Reshaping a minibinder against a NifU family protein

The target is a SUF system NifU family protein from Lewinellaceae, a member of a family involved in assembling iron–sulfur clusters.

Target sequence: MDQEELNKLYDDSILQENRQPYHYGKMPDADLTLEAYNPICGDQFKLFLYTDEDSIKTAYFHGYGCAVSKASTSVLTRELEGCTIEEAKAKCRDFLNWLSEGEGAKVNAPNSWESFAAVRDFPGRLSCAQLAWETIAKEL

Starting binder, 89 residues: MYELVFDLSDYDLTHDDLSRLIYDVFGILIHTEYYDPDAEDDEGLRVVHYEGLDKRTNDFVALPVIIRGDRVIVRSPNPEQLERVRRAL

Backbone model:
Amino acid sequence: MDQEELNKLYDDSILQENRQPYHYGKMPDADLTLEAYNPICGDQFKLFLYTDEDSIKTAYFHGYGCAVSKASTSVLTRELEGCTIEEAKAKCRDFLNWLSEGEGAKVNAPNSWESFAAVRDFPGRLSCAQLAWETIAKEL
Amino acid sequence: MYELVFDLSDYDLTHDDLSRLIYDVFGILIHTEYYDPDAEDDEGLRVVHYEGLDKRTNDFVALPVIIRGDRVIVRSPNPEQLERVRRAL
Repeated sequence: MDQEELNKLYDDSILQENRQPYHYGKMPDADLTLEAYNPICGDQFKLFLYTDEDSIKTAYFHGYGCAVSKASTSVLTRELEGCTIEEAKAKCRDFLNWLSEGEGAKVNAPNSWESFAAVRDFPGRLSCAQLAWETIAKEL
Repeated sequence: MYELVFDLSDYDLTHDDLSRLIYDVFGILIHTEYYDPDAEDDEGLRVVHYEGLDKRTNDFVALPVIIRGDRVIVRSPNPEQLERVRRAL
């Protein structure tokens, strides 16, 4: 592994999401709280969702983990807002399929996902990128 | 996963001293930091994930560092990385 490969993973977008994460904070009065936990690396994030019937109005997250998992959770938190529950789950399944299937994936990835493509070259970081999205897909 | 456990006060280290030490030992590119001063089971919880490229070996470094009060736990799947931290204390 060399520095050029590492810089592909920790690009400006990943770094920015870590410096200014979207809606980073504890929200104990949220309507739903989900916990994303990776027992191998110890990454642990909570997602706090404010809902109106079947729609997610506002989302927050808080916790700790590697830079990839924090950035990925930040992007997810932003993208959940405005989704119905079913739309949120479908979006998370699309992300997971897009990430795991490689560059031949048939999913139209939005620009916000582009930086995570580099994770495919770092097998130890794949679960970090997937953690919060898997939690939504399985548990929401 | 292997662990190195020590107390900051045994080495006269602050949290910033430890962070600088880890950056100097390895080629750290980024870290994330979490701090909960009200953690129920201890005198606060701080978790820092250091990530980068080992300057000496060109191996990927991913070091979770858990700090509860004075107690530090450094985790790595690579025991040689922990030994390098220990030697630098």

The site spans the target's N-terminal helix, with Leu6 and the adjoining Tyr10, a strand and loop running from His62 to Cys66, and the helical residues Ala67 and Arg125. The binder meets it mainly with side chains from its strands. Every structure and outcome here is a computed prediction, with no laboratory measurement behind it. Each round mutates the parent sequence, meaning the best binder so far, and is judged against it.

Q: Could p.Tyr34Phe with p.Asp36Asn give the binder a tighter hold on the target?

A: No, the predicted hold is far looser. In the parent, binder Tyr34 lies against target His62, Gly63 and Tyr64, and binder Asp36 forms a salt bridge with target Lys26. The mutations remove a hydroxyl and a negative charge, and the variant cannot be placed reliably. Losing the charge pair may matter, but this round cannot separate the two changes.

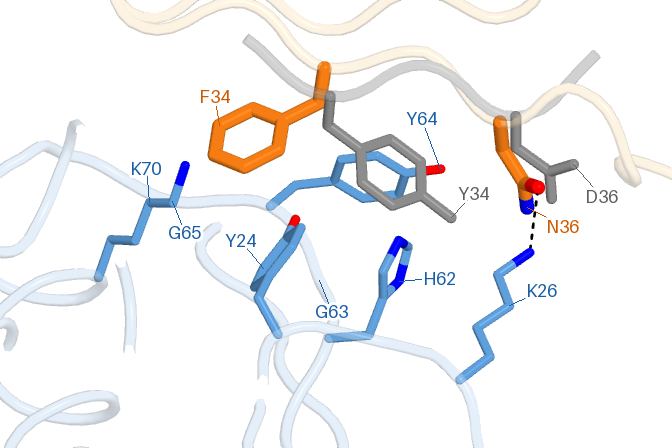
Binder p.Tyr34Phe and p.Asp36Asn near target Lys26, His62 and Tyr64, with old side chains gray, new ones orange and target residues blue. The close-ups each come from a single predicted structure, whose polar contacts are dashed; the text follows the consensus of the predictions, so the two can differ.

Q: Is p.Ile30Leu with p.Gly52Leu neutral as far as binding goes?

A: No, it is predicted to be highly detrimental. On the binder's second strand, Ile30 touches target Tyr10, Leu15 and Ala67, whereas leucine keeps only Tyr10. On the third, Gly52 grazes target Leu6, and its bulkier replacement finds no lasting partner. New contacts elsewhere apparently do not compensate.

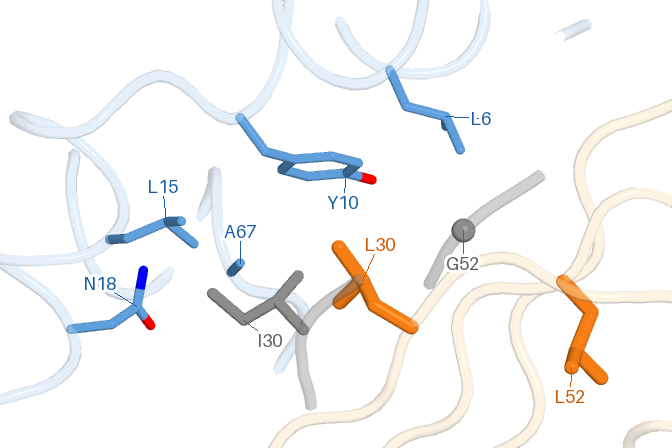
Binder p.Ile30Leu and p.Gly52Leu with target Leu6, Tyr10, Leu15 and Ala67.

Q: Will the target be bound less tightly after p.Leu29Gln and p.Ala62Gly?

A: Yes, much less tightly, by prediction, and no convincing arrangement emerges. The binder's loop residue Leu29 rests on target Leu6 and Tyr10, while its Ala62 only brushes target Arg125. Glutamine may suit that greasy patch poorly, or glycine may loosen the binder's fourth strand.

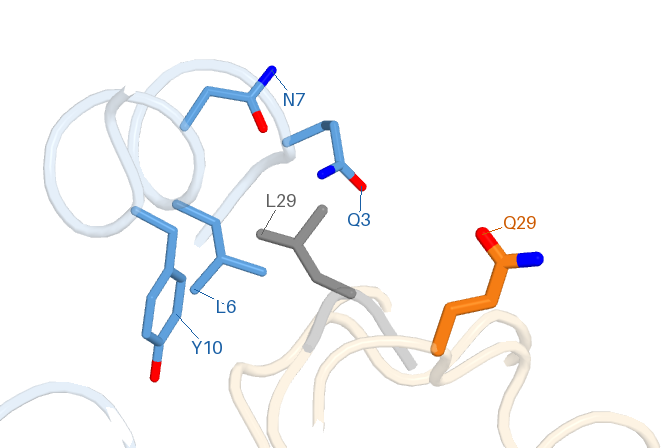
Binder p.Leu29Gln, laid onto the parent's pose, near target Leu6 and Tyr10.

Q: What do p.His31Glu and p.His49Phe do to the strength of the complex?

A: They strengthen the modelled complex, and the variant becomes the parent sequence. Binder position 31 makes no steady contact before or after. On the third strand, Phe49 gives up histidine's hydrogen bond to target Asp43 but still covers target Tyr64, Gly65 and Cys66. Binder Glu51 also gains a salt bridge to target Arg125. A nonpolar ring plausibly suits the flat surface around that glycine, although neither mutation is tested alone.

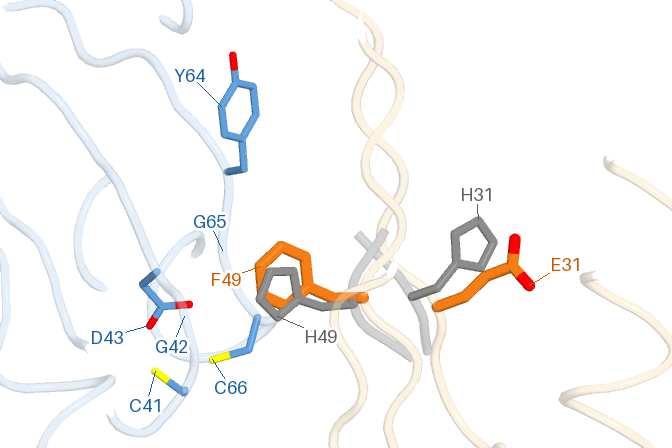
Binder p.His49Phe and p.His31Glu with target Asp43, Tyr64, Gly65 and Cys66.

Q: In deciding what to keep, should we expect p.Tyr34Phe with p.Phe60Met to bind worse than the parent?

A: Yes, it is expected to bind far worse. In this parent, binder Tyr34 hydrogen-bonds to the backbone of target Gly65 and reaches target Tyr24 and Lys70. Phenylalanine loses these contacts and settles on target His62, Gly63 and Tyr64. On the fourth strand, Met60 keeps target Met1 and Leu6 but loses Arg125. Either change, or their combination, could be responsible.

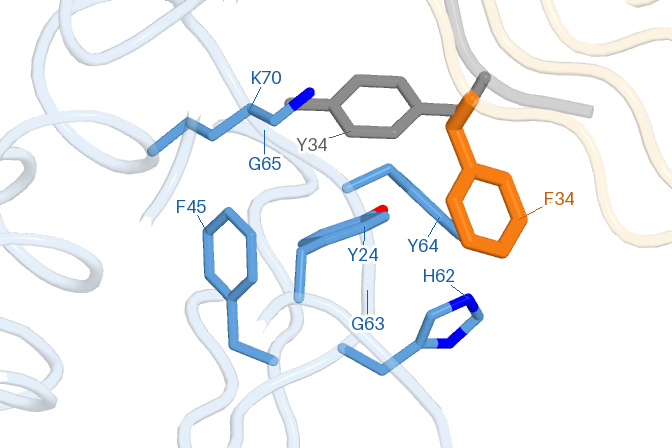
Binder p.Tyr34Phe with target Tyr24, Tyr64, Gly65 and Lys70.

Q: Would you expect p.Phe60Leu to destabilise the complex?

A: No, predicted stability stays about the same, and the parent is retained. Binder Phe60 touches target Met1, Leu6 and Arg125, while the smaller leucine reaches only Met1. The contacts do not explain why this costs so little, but an aromatic ring seems dispensable here.

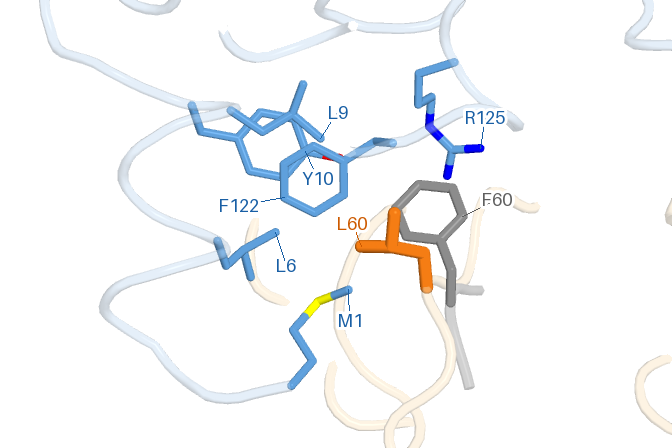
Binder p.Phe60Leu with target Met1, Leu6 and Arg125.

Q: Could p.Tyr34Phe alone tighten the binder's hold?

A: No, the computed hold stays similar, so the parent stands. The ring again loses the hydrogen bond to target Gly65 and lies on target His62, Gly63 and Tyr64. The hydroxyl therefore seems optional. The earlier losses with this mutation probably involved its companions, p.Asp36Asn and p.Phe60Met, alone or in combination with it.

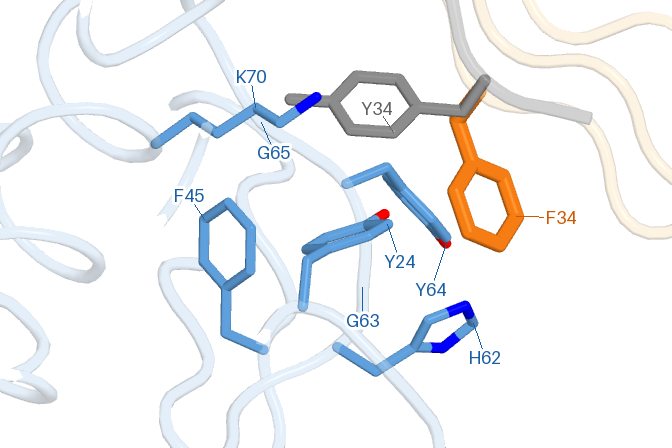
Binder p.Tyr34Phe with target His62, Gly63, Tyr64 and Gly65.

Q: Is p.Glu80Arg a neutral change for binding?

A: No, it is predicted to be beneficial, and it joins the parent sequence. Position 80 sits in the binder's second helix, where neither side chain has a steady target partner. Reversing the charge could alter long-range electrostatics or the binder's own stability, but no direct contact accounts for the gain.

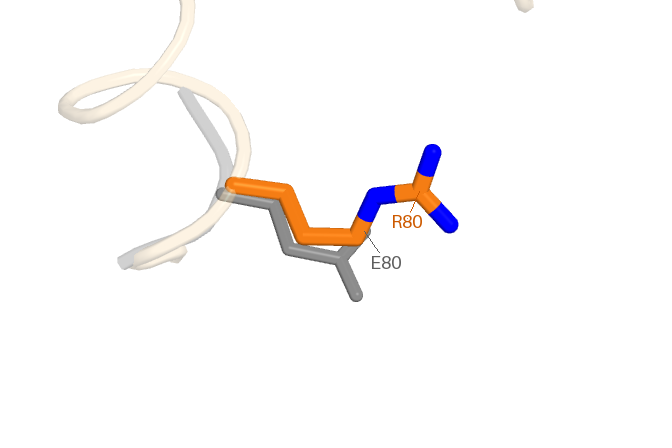
Binder p.Glu80Arg, with the old binder laid onto the new pose and no target residue close enough to be drawn.

Q: Will the target be held less tightly after p.Leu45Ile and p.Glu51Pro?

A: Yes, far less tightly in the prediction, which finds no dependable binding position. Binder Leu45 only skims target Tyr64. Binder Glu51, however, hydrogen-bonds to target Tyr10 and the Ala67 backbone, touches Cys66 and pairs with Arg125. Proline cannot supply those polar bonds and tends to disrupt strands, making it the likelier, though unproven, cause.

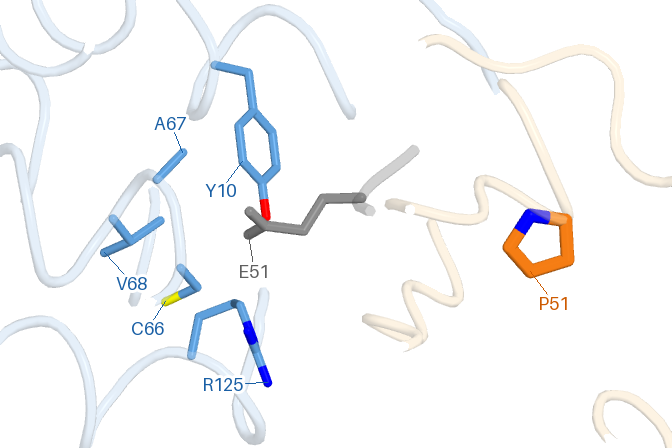
Binder p.Glu51Pro, laid onto the parent's pose, with target Tyr10, Cys66, Ala67 and Arg125.

Q: What do p.Leu45Ala and p.Phe60Asp do to the strength of the complex?

A: They are computed to weaken it greatly. Binder Ala45 loses the faint contact with target Tyr64. Binder Phe60 now nestles among target Met1, Leu6, Tyr10, Phe122 and Arg125, whereas aspartate scarcely reaches even Arg125. The binder shifts, and its Asp36 parts from target Lys26. A small charged group probably suits this largely nonpolar pocket poorly, though the alanine may contribute.

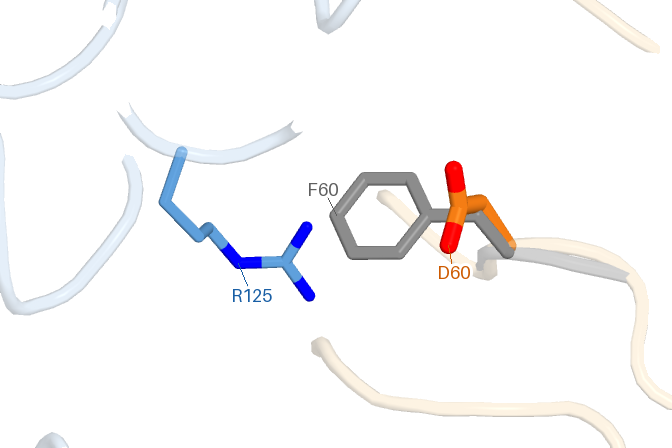
Binder p.Phe60Asp near target Arg125, with the old binder laid onto the new pose.

Q: If we are choosing designs to keep, should p.Asp24Glu with p.Pro64Val bind worse than the parent?

A: No, it is predicted to bind better, and both mutations are carried forward. Position 24, in the binder's first helix, has no steady contact either way, and binder position 64 just grazes target Cys41 before and after. Valine generally suits a strand better than proline, so the fourth strand may benefit, but the contacts leave the gain unexplained.

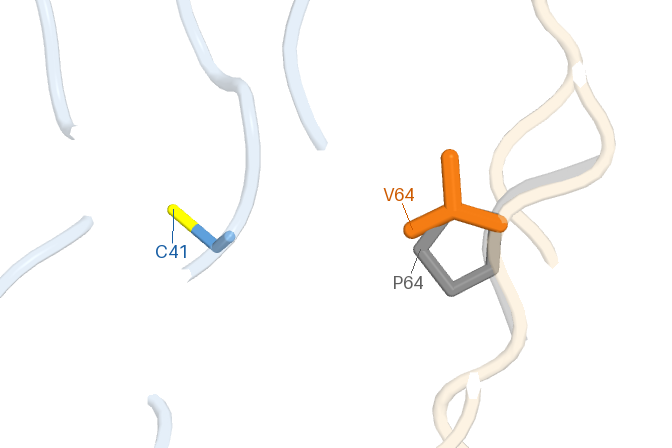
Binder p.Pro64Val beside target Cys41.

Q: Would you expect p.Arg75Gln to destabilise the complex?

A: Yes, the modelled complex is less stable. From the binder's fifth strand, Arg75 hydrogen-bonds to the backbone of target Ile40. Glutamine makes no lasting contact. It can donate hydrogen bonds too, but is shorter and uncharged, and may simply not reach.

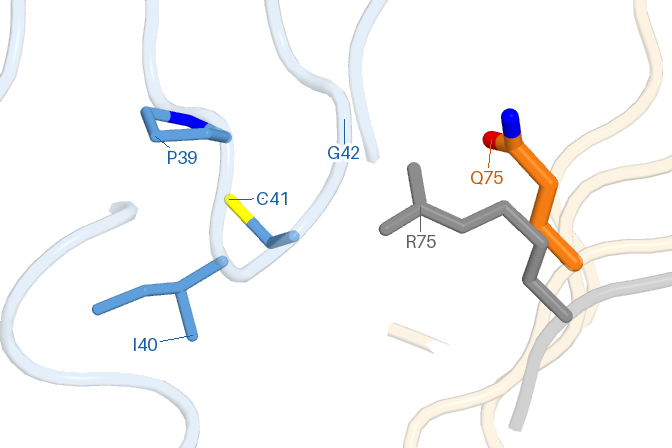
Binder p.Arg75Gln with target Pro39, Ile40 and Cys41.

Q: Could p.Asn58Met give the binder a firmer grip?

A: No, the predicted grip is looser. Asn58, on the binder's fourth strand, lightly touches target Met1, and methionine adds only a glancing contact with target Asp2. Elsewhere, binder Val47 leaves target Tyr64 and binder Tyr34 shifts toward target Gly65. A greasy side chain may gain little at this edge, but the cause is unclear.

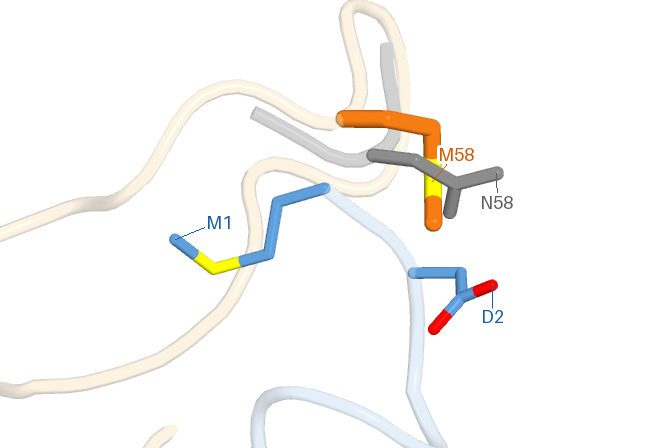
Binder p.Asn58Met with target Met1 and Asp2.

Q: Is p.Phe49Leu neutral for binding?

A: No, it is predicted to be severely detrimental. Binder Phe49 covers target Tyr64, Gly65 and Cys66, and with leucine the complex has no trustworthy arrangement. Histidine and phenylalanine both sit on this patch, which suggests that it needs a flat ring and that hydrophobicity alone is insufficient.

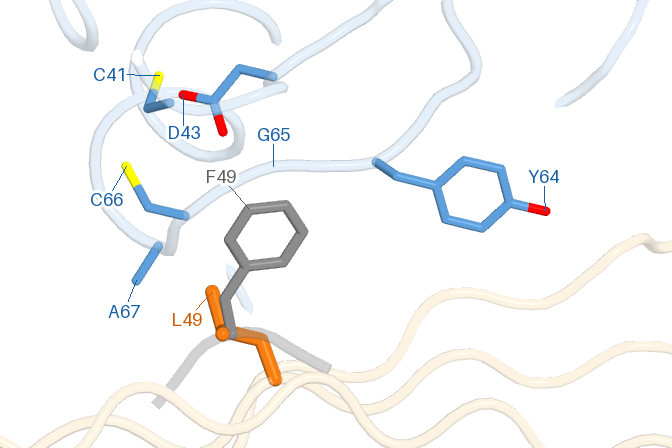
Binder p.Phe49Leu with target Tyr64, Gly65 and Cys66.

Q: Will the target be bound less tightly after p.Arg75Leu?

A: Yes, predicted binding is weaker. Leucine has no side-chain donor for the backbone of target Ile40 and finds no other steady partner. Binder Tyr34 gains a hydrogen bond to target Gly65, apparently without making up the loss.

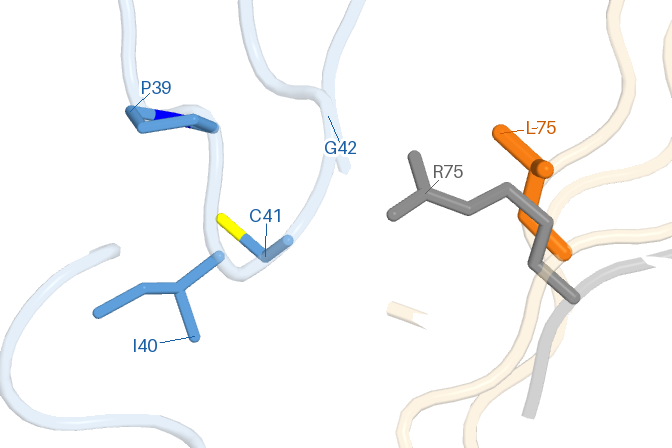
Binder p.Arg75Leu with target Pro39, Ile40 and Cys41.

Q: What do p.Leu53Gln and p.Phe60Trp do to the strength of the complex?

A: They weaken it sharply in the model. Binder Leu53, on the third strand, lies against target Met1, Asp2 and Leu6. Glutamine keeps only Met1, adding a hydrogen bond to its backbone. Binder Trp60, despite its size, loses target Tyr10 and Phe122. Poorer nonpolar packing is a plausible cause, though the two effects cannot be separated.

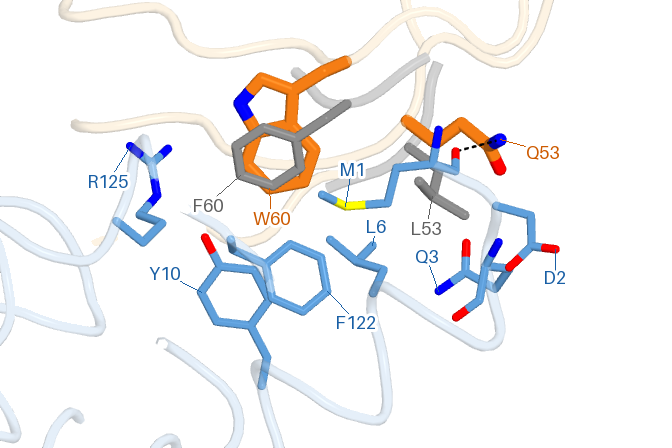
Binder p.Phe60Trp and p.Leu53Gln with target Met1, Leu6, Tyr10 and Phe122.

Q: When sorting designs to keep, should we expect p.Arg75Met to bind worse than the parent?

A: Yes, worse by prediction. Methionine is long and flexible like arginine, yet it too loses the bond to target Ile40, and binder Ile30 slips off target Leu15. Taken with glutamine and leucine, this suggests that the position needs both reach and a hydrogen-bond donor, perhaps a charged one.

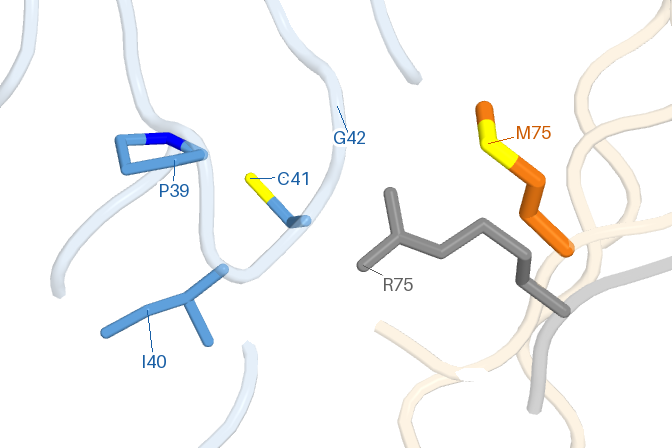
Binder p.Arg75Met with target Pro39, Ile40 and Cys41.

Q: Would you expect p.Tyr34Phe with p.Glu51Leu to destabilise the complex?

A: Yes, the computed destabilisation is large. Binder Phe34 keeps the contacts of tyrosine. Binder Leu51 touches target Leu6, Tyr10 and Arg125 but forfeits glutamate's hydrogen bonds and salt bridge. Binder Glu31 takes over bonds to target Ala67 and Arg125, while binder Ile30 loses target Tyr10 and Leu15. Since p.Tyr34Phe alone was neutral in an earlier parent, the loss of Glu51 is the likelier cause.

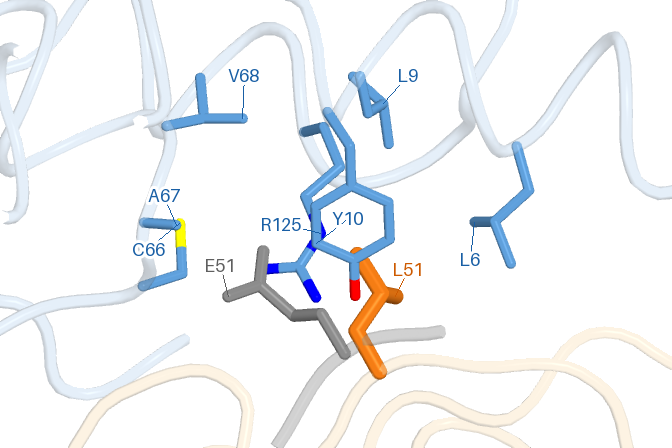
Binder p.Glu51Leu with target Tyr10, Cys66, Ala67 and Arg125.

The best design overall carries p.Asp24Glu, p.His31Glu, p.His49Phe, p.Pro64Val and p.Glu80Arg. It is predicted to bind far better than the starting binder, with a confidently modelled interface.

Final sequence: MYELVFDLSDYDLTHDDLSRLIYEVFGILIETEYYDPDAEDDEGLRVVFYEGLDKRTNDFVALVVIIRGDRVIVRSPNPRQLERVRRAL

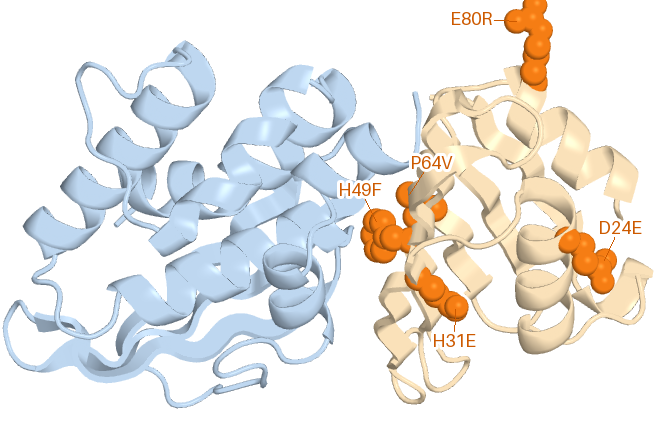
The final complex, with the target pale blue, the binder pale orange and side chains that differ from the start shown as orange spheres.

What does this target want? The predictions favor an aromatic ring at binder position 49 over target Tyr64, Gly65 and Cys66, and arginine at binder 75 reaching the backbone of target Ile40. Tyrosine or phenylalanine serves at binder 34, beside target His62 to Tyr64. Mostly from paired mutations, they also favor Glu51 facing target Tyr10, Ala67 and Arg125, Asp36 facing target Lys26, and nonpolar side chains at binder 29, 30, 53 and 60 around target Leu6 and Tyr10, with phenylalanine or leucine at 60. Binder Arg80, and Glu24 together with Val64, are favored for reasons the contacts do not reveal.

The predictions argue against leucine at binder 49, methionine at 58, and glutamine, leucine or methionine at 75. More tentatively, they discourage removing the acids at binder 36 and 51, or putting polar groups into the nonpolar patch beside the target's N-terminal helix.